This site asks a binder to solve two chemical problems together: to cover a shallow, largely nonpolar stretch of strands and loops, and to accommodate the aspartates that sit beside it. Burying small aliphatic side chains is generally favorable, but a carboxylate stripped of water needs a polar partner. The target is a PilZ domain-containing protein from Sphingomonas, possibly a single domain of it, and the binder is a helical minibinder of 86 residues. Plausible as they may look, all the structures and binding effects here are computed predictions, not measurements.

Target sequence: MASSAEHLGKAALRSEPRQGVLLDATVKAYRAAPLAAAVIDLSTGGAMLAADTSALHKGDEIVLDAAGKQIVATVAWSNESFFGLAFHRRLDDREMSWLKRVGRA

Starting binder: MTFEELKRYKARLVAAADDTVPDELRRLLLAAAVSYVRIRSAQGRLRNEPGRLSRREKRRIRRALRKARRDFERYLRLIARVRAAQ

This is the structural model for those sequences.
């Protein structure tokens, strides 16, 4: 079950190859306390994140704050330790280069 | 291994074989990432909320931080072993 959902989530999150990073982040849902997280994979259309404790649910709208960028996203899938985000807009080349540089330093 | 070394290692792995990374290695990388987040969360609480935490809460957070650091180091060693076997 987790395996199948994970595969679907990965396919649904990106139209381009995933880029490996390890990037400090905060995720904030509307009227909720910020959640510490890390971006572990990134594409122009989405990201996979790890979090210490997460109650985020599919469909939640959040702001991803990473490397000085605020990116609005919807939670595409989640489990106890990981979640996938679908960005509301595609990141451009400069944004991707910046995030990758910080997350690969 | 340090956090910075993990960043570089993860970047090399993804560049070489994103979708062909063995499942065992993938699970270890994810576990290392979770341990890392736990380190950063605990460090952040101790740094940013010192006046709001009781002595008991601080002890609990410090204990959790030590555990998360041990776990992180353990996962990095396991990753190195799996890498060497390839």
């Amino acid at each position: 079950m987790a395996s199948s959902a994970e595969h679907l989530g990965k396919a649904a999150l990106r139209s381009e190859p995933r880029q490996g990073v390890l990037l400090d982040a905060t995720v904030k849902a509307y009227r909720a306390a910020p959640l510490a997280a890390a971006v572990i994979d990134l594409s122009t259309g989405g990201a996979m994140l790890a979090a210490d404790t997460s109650a985020l649910h599919k469909g939640d709208e959040i702001v991803l704050d990473a490397a000085g960028k605020q990116i609005v996203a919807t939670v595409a899938w989640s489990n106890e330790s990981f979640f996938g985000l679908a960005f509301h807009r595609r990141l451009d080349d400069r944004e991707m280069s910046w995030l990758k540089r910080v997350g690969r330093a | 291994m340090t956090f910075e070394e993990l960043k570089r290692y993860k970047a090399r792995l993804v560049a070489a074989a994103d979708d062909t990374v063995p499942d065992e290695l993938r699970r270890l990388l994810l576990a290392a990432a979770v341990s890392y987040v736990r380190i950063r969360s605990a460090q952040g609480r101790l740094r940013n909320e010192p006046g709001r935490l009781s002595r008991r809460e601080k002890r609990r957070i410090r204990r959790a931080l030590r555990k998360a650091r041990r776990d992180f180091e353990r996962y990095l060693r396991l990753i190195a072993r799996v890498r060497a076997a390839q």

The binder's second helix makes most of the initial contact. Its L30 and V34 rest against target F82, with L30 also reaching M48, and its V37 lies over target A37, A38, A50, A51 and D52. Binder Y36 hydrogen-bonds to target D24, while R40 and R38 form salt bridges with target D24 and D52, respectively. From the first helix, V14 touches target G20. This design is the first baseline, and any mutant that outscores the baseline replaces it.

## Mutant 1

With R38K+R40T+R55E, computed binding goes down sharply. The model cannot place the binder reliably, so there are no new contacts to read. Both arginines that paired with the target's aspartates have changed, which suggests a cost in charge pairing, though the effect of R55E, away from the interface in the third helix, cannot be separated out.

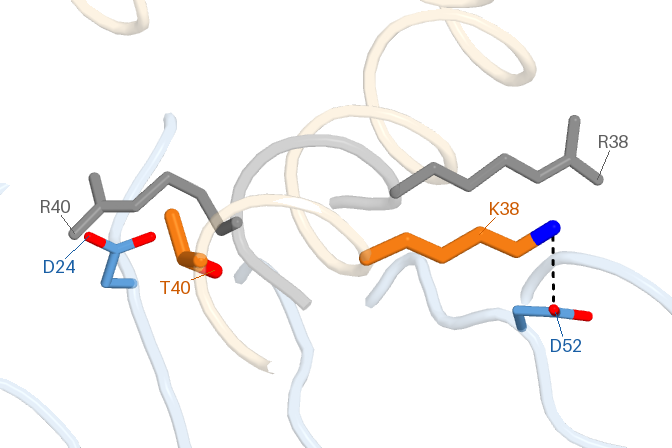
Binder edits R40T and R38K near target D24 and D52, with old side chains in gray, new ones in orange and target residues in blue. The close-ups each come from a single predicted structure, whose polar contacts are dashed; the description keeps to bonds found in a majority of the models.

## Mutant 2

K7R+R40K scores below the baseline. The lysine at binder position 40 still pairs with target D24 but loses the arginine's close packing, and a new contact from binder V14 to target R104 does not compensate. Position 7 makes no lasting contact either way, so the broad guanidinium at 40 is probably what is missed.

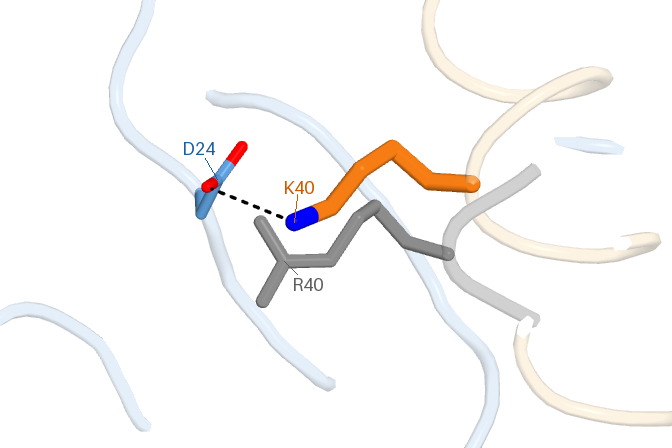
R40K beside target D24.

## Mutant 3

E5Q+K10L+V14I is far more likely to bind, by the model, and becomes the baseline. The binder shifts its position. Its L10 leans on target L22, where the lysine had no stable partner, and I14 extends from target G20 to V21. Q5 stays off the interface. The first helix plausibly gains by covering this greasy loop with aliphatic side chains, although no single edit can take the credit.

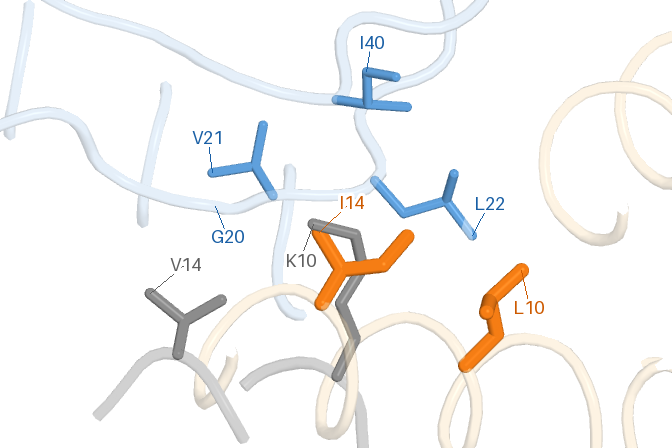
V14I and K10L near target G20, V21, L22 and I40, with the old binder laid onto the new pose.

## Mutant 4

Computed binding goes down for I14L+R40T. Binder L14 trades target G20 and V21 for L22 and I40, a reasonable hydrophobic exchange. Threonine at 40, however, only grazes target D24, giving up the salt bridge and a hydrogen bond to the target's A37 backbone. Binder V34 also leaves target S81. The short, uncharged threonine is the likelier cause.

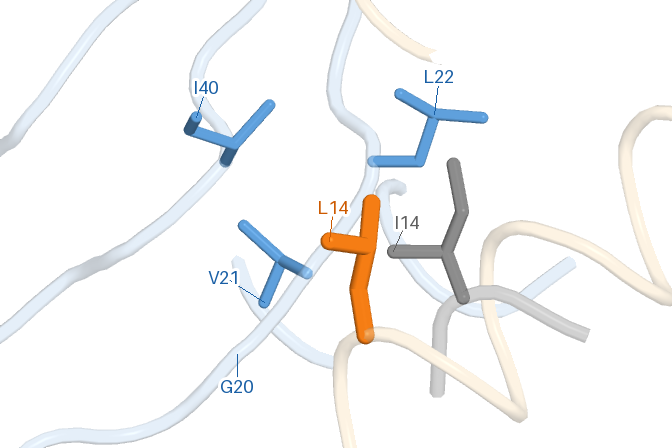
I14L among target G20, V21, L22 and I40.

## Mutant 5

I14L+T20S scores above the baseline and is carried forward. Binder L14 now nestles against target V21, L22 and I40, and R40 adds a hydrogen bond to the target's A25 backbone. Loop position 20 has no persistent contact before or after. Since the previous mutant also carried L14, the comparison points to R40T as its problem.

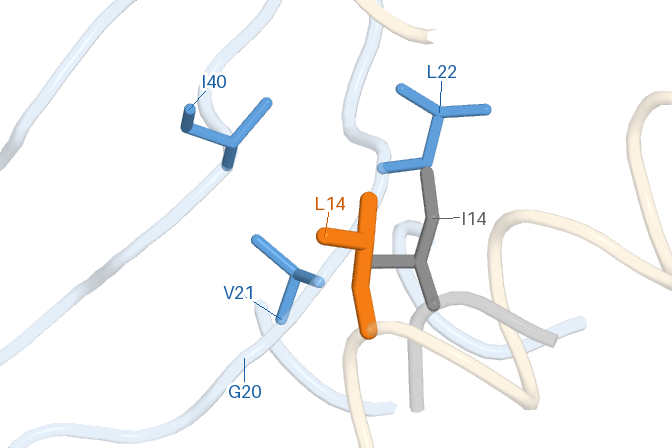
I14L with target G20, V21, L22 and I40.

## Mutant 6

L14I+Q43R+R69E leaves computed binding about level, so the baseline stays. Isoleucine returns to target G20 and V21, and binder positions 43 and 69 remain clear of the target. Binder K7 swaps the baseline's salt bridge to target D24 for contact with L22, and Y36 loses target A38, without evident cost. Leucine's advantage over isoleucine is therefore uncertain.

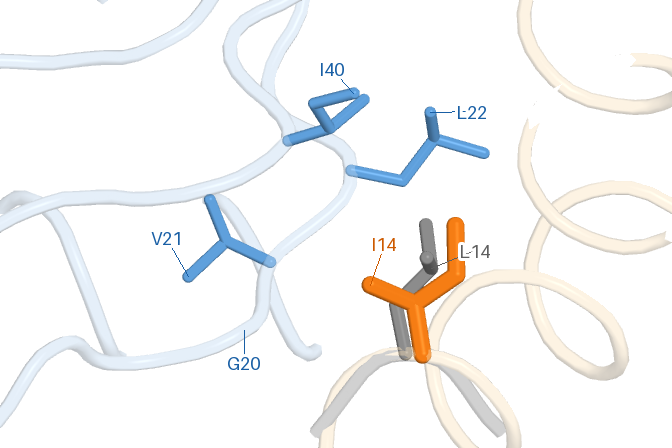
L14I next to target G20, V21, L22 and I40.

## Mutant 7

L10P+A11V+V34A is much less likely to bind, by the model, and yields no dependable arrangement. Proline replaces the leucine that covered target L22 and may kink the first helix. Valine adds bulk where A11 skimmed target L22 and G103, and alanine shortens the side chain that met target S81 and F82. Any of these could contribute.

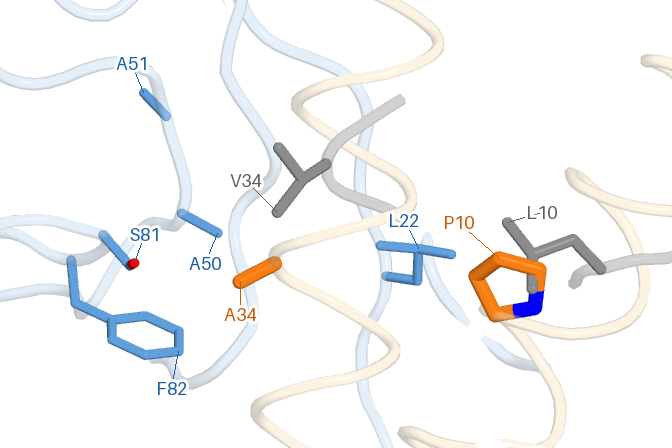
V34A and L10P, with target L22, S81 and F82 among the residues drawn.

## Mutant 8

K7E+L10E+V37S falls far below the baseline in score, with the binder's placement unresolved. Glutamate at 7 would put like charge beside target D24, and glutamate at 10 a charge against target L22. Serine at 37 would offer a hydroxyl to the target's alanine patch. All three look chemically mismatched.

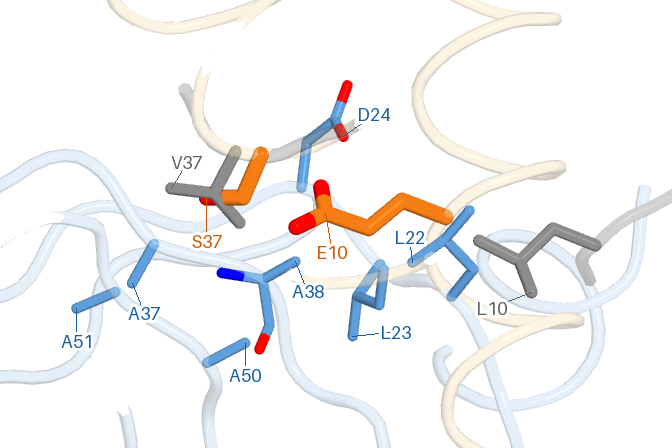
V37S and L10E near target L22, A37, A38, A50 and A51, with the mutant laid onto the earlier pose.

## Mutant 9

For L14S+D19V+R40F, computed binding drops steeply, and no convincing complex emerges. Serine is too small and polar to fill leucine's place, and phenylalanine can neither pair with target D24 nor donate side-chain hydrogen bonds to the target's backbone. Binder D19 only brushed target G9 and A12, so its replacement probably matters less.

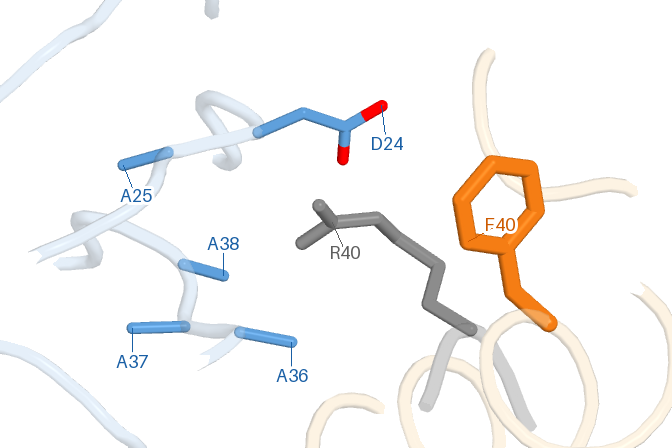
R40F near target D24, A25 and A37, with the mutant laid onto the earlier pose.

## Mutant 10

L10F+A15N+Y36R scores far below the baseline. In a shifted complex, binder F10 spreads over target V21, L22 and I40, while L14 loses V21 and N15 keeps only a light touch on target R104 and its surroundings. Binder R36 forms a salt bridge with target D24, but the tyrosine's contacts with target L22 and A38 vanish, as does the K7 bridge. New contacts along the first helix apparently cannot repay the disturbed fit.

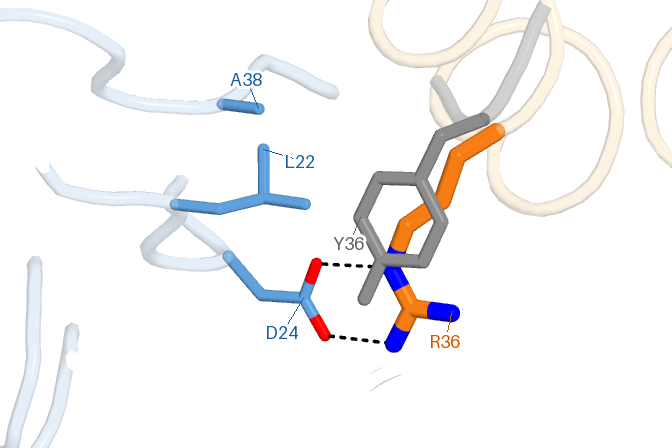
Y36R beside target L22, D24 and A38.

## Mutant 11

By the model, A15P+D19Q is far less likely to bind. The binder moves, P15 merely skims target G20 where alanine sat against target R104, and Q19 finds no regular partner. Binder K7 gains target L22, but L14 loses V21. Proline lacks the amide hydrogen a helix needs, so distortion next to L14 is a reasonable explanation.

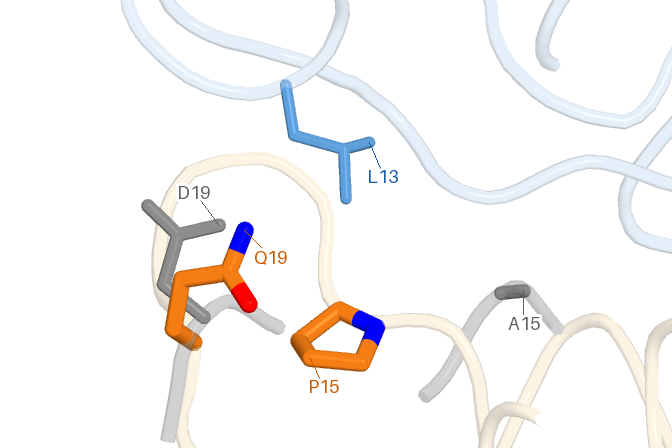
A15P and D19Q with target L13, the old binder laid onto the new pose.

## Mutant 12

L14I+R38K scores about even with the baseline and is not kept. Binder I14 covers target G20, V21 and L22. K38 still touches target D52 but without a salt bridge, while binder V37 and S41 close in on that aspartate, the serine with a hydrogen bond. The K7 bridge to target D24 again goes at no apparent cost.

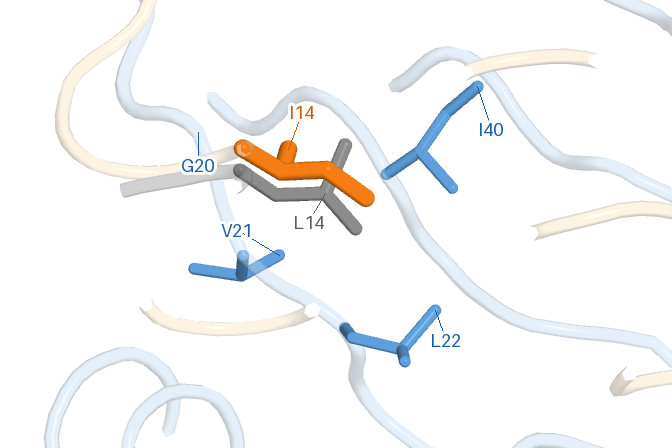
L14I against target G20, V21, L22 and I40.

## Mutant 13

Computed binding is essentially unchanged with L13A+R38K, and the baseline holds. Binder position 13 does not engage the target. K38 again loses the salt bridge to target D52, this time with nothing gained elsewhere. That bridge seems dispensable, which makes R38K an unlikely explanation for the first mutant.

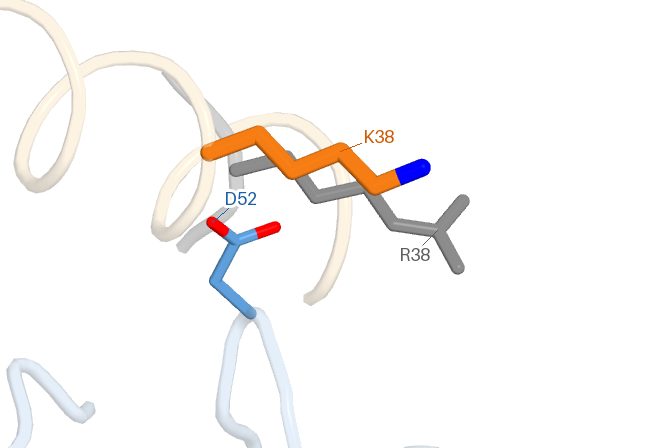
R38K beside target D52.

## Mutant 14

L14G+S41T sends computed binding a long way down, and the model settles on no trustworthy placement. Glycine removes the side chain that covered target V21, L22 and I40 and tends to loosen a helix. Binder S41 only skirted target A36, so position 14 is the stronger suspect.

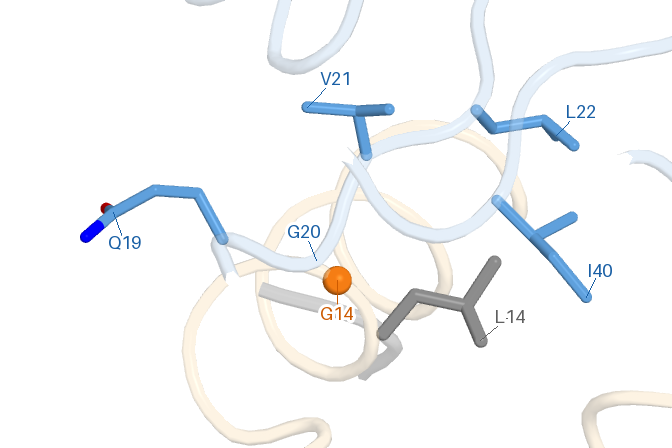
L14G near target V21, L22 and I40, with the mutant laid onto the earlier pose.

## Mutant 15

K7R+Y36W is less likely to bind, by the model. Tryptophan preserves the contacts with target L22, D24 and A38 but loses the tyrosine's hydrogen bond to D24. Binder R7 leaves that aspartate for the target's A105 backbone, and R40 loses its backbone hydrogen bonds. The polar network around target D24 appears to need more than an aromatic cover.

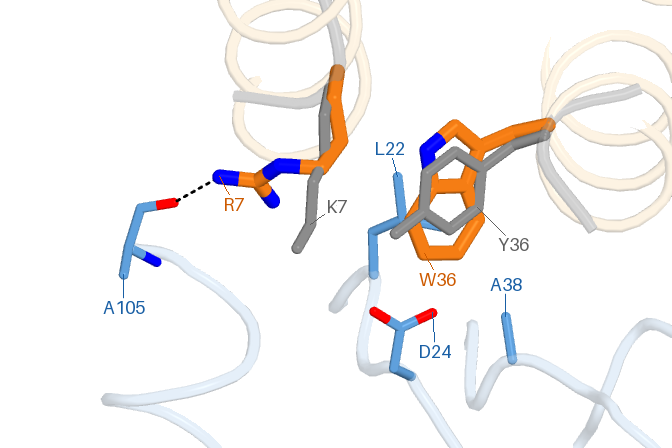
Y36W and K7R with target L22, D24, A38 and A105.

## Mutant 16

L6K+Q43R scores much the same as the baseline, which remains in place. Neither binder position holds a contact before or after, and Y36 slips off target A38 without a clear penalty. Added positive charge seems to do little when it has no partner.

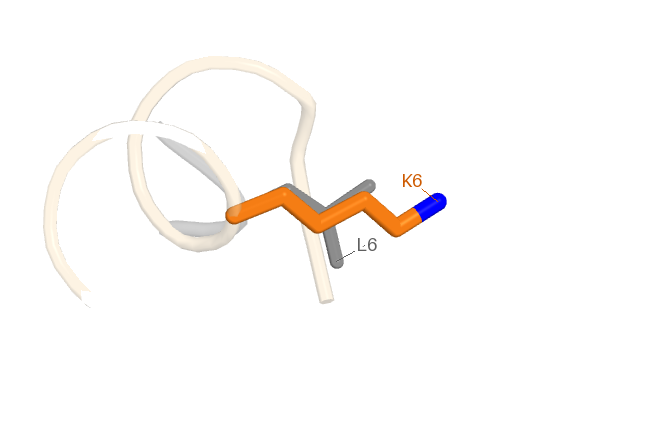
L6K, with no target residue close enough to be drawn.

## Mutant 17

Computed binding goes down heavily with L10I+L14M+Y36R. The binder repositions: I10 loses target L22, M14 only grazes target D41 and M48, and R36 hardly reaches target D24. Binder K7 and A15 lose their partners too. Every binder side chain that firmly covered target L22 has changed, which may explain why even conservative hydrophobic swaps fail to hold the loop.

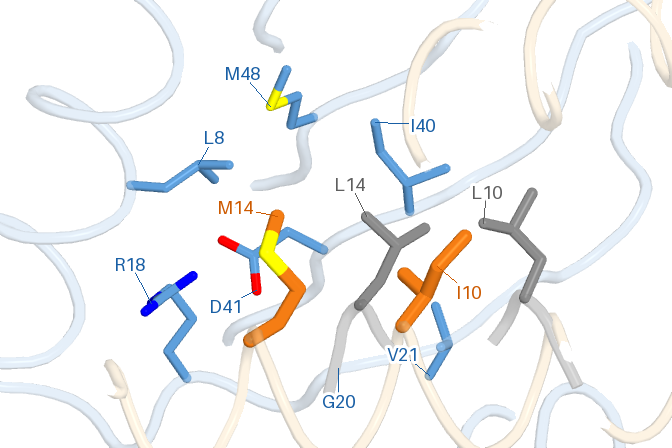
L14M and L10I near target V21, I40, D41 and M48, with the old binder laid onto the new pose.

## Mutant 18

L14H+R26L+R40M scores far beneath the baseline and cannot be placed with confidence. Histidine brings a polar ring to a hydrophobic spot, and methionine has much of arginine's length but no charge or donors for target D24. R26L also changes the binder residue resting on target L8, so the cause remains shared or uncertain.

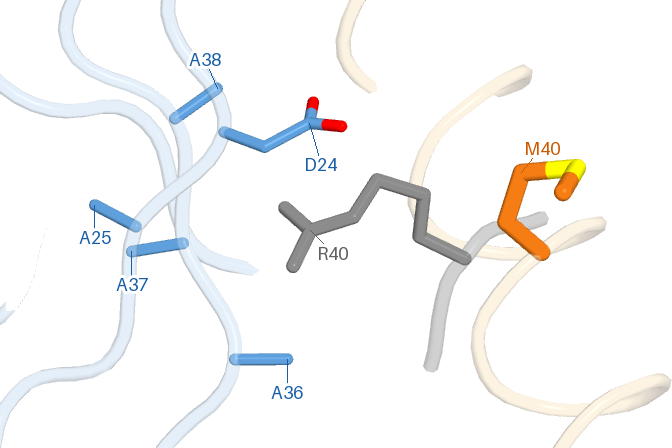
R40M near target D24, A25 and A37, with the mutant laid onto the earlier pose.

## Mutant 19

Y36R+V37L+R38M is, by the model, much less likely to bind, and no reliable complex forms. The tyrosine that bridged target L22 and D24 is gone, leucine may be too bulky where valine met the target's alanines, and methionine offers target D52 no charge. Each mutant with Y36R fares poorly, though it is never tested alone.

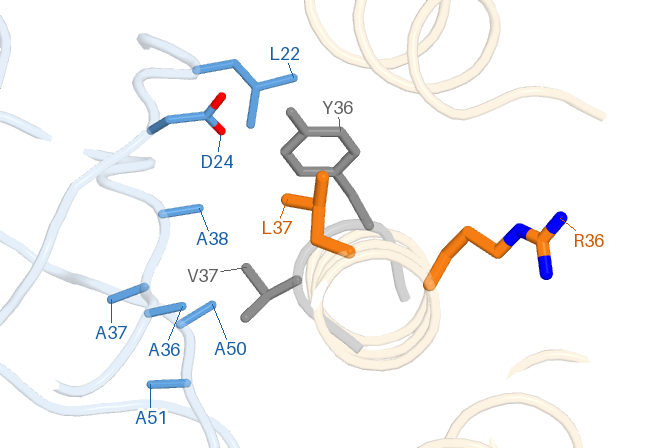
V37L and Y36R near target L22, D24, A37, A38, A50 and A51.

## What the target wants

The best design is mutant 5, which carries E5Q+K10L+V14L+T20S relative to the start. Its predicted binding is far better, and its interface is modelled with confidence.

Final binder: MTFEQLKRYLARLLAAADDSVPDELRRLLLAAAVSYVRIRSAQGRLRNEPGRLSRREKRRIRRALRKARRDFERYLRLIARVRAAQ

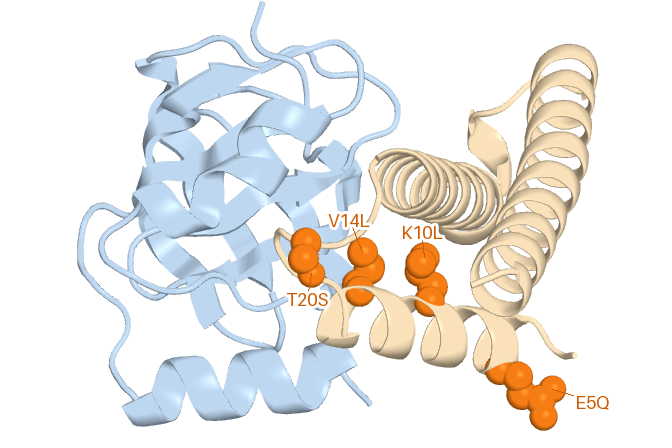
The final complex, with the target in pale blue, the binder in pale orange and side chains that differ from the start as orange spheres.

The predictions favor aliphatic cover for target V21, L22 and I40: leucine at binder position 10, and leucine or isoleucine at 14. At target D24 they favor binder R40, which combines a salt bridge with backbone hydrogen bonds, and Y36, whose ring covers target L22 while its hydroxyl meets the carboxylate. Binder V37 suits the target's alanine patch, and L30 and V34 supply nonpolar contact with target F82, though L30 is never varied and the valines change only alongside other edits.

The salt bridges from binder K7 and R38 look less important, and positions 6, 13, 43 and 69 appear tolerant. The predictions argue against proline in the first helix, small or polar residues at 14, acidic residues facing target L22 and D24, and replacing either Y36 or R40.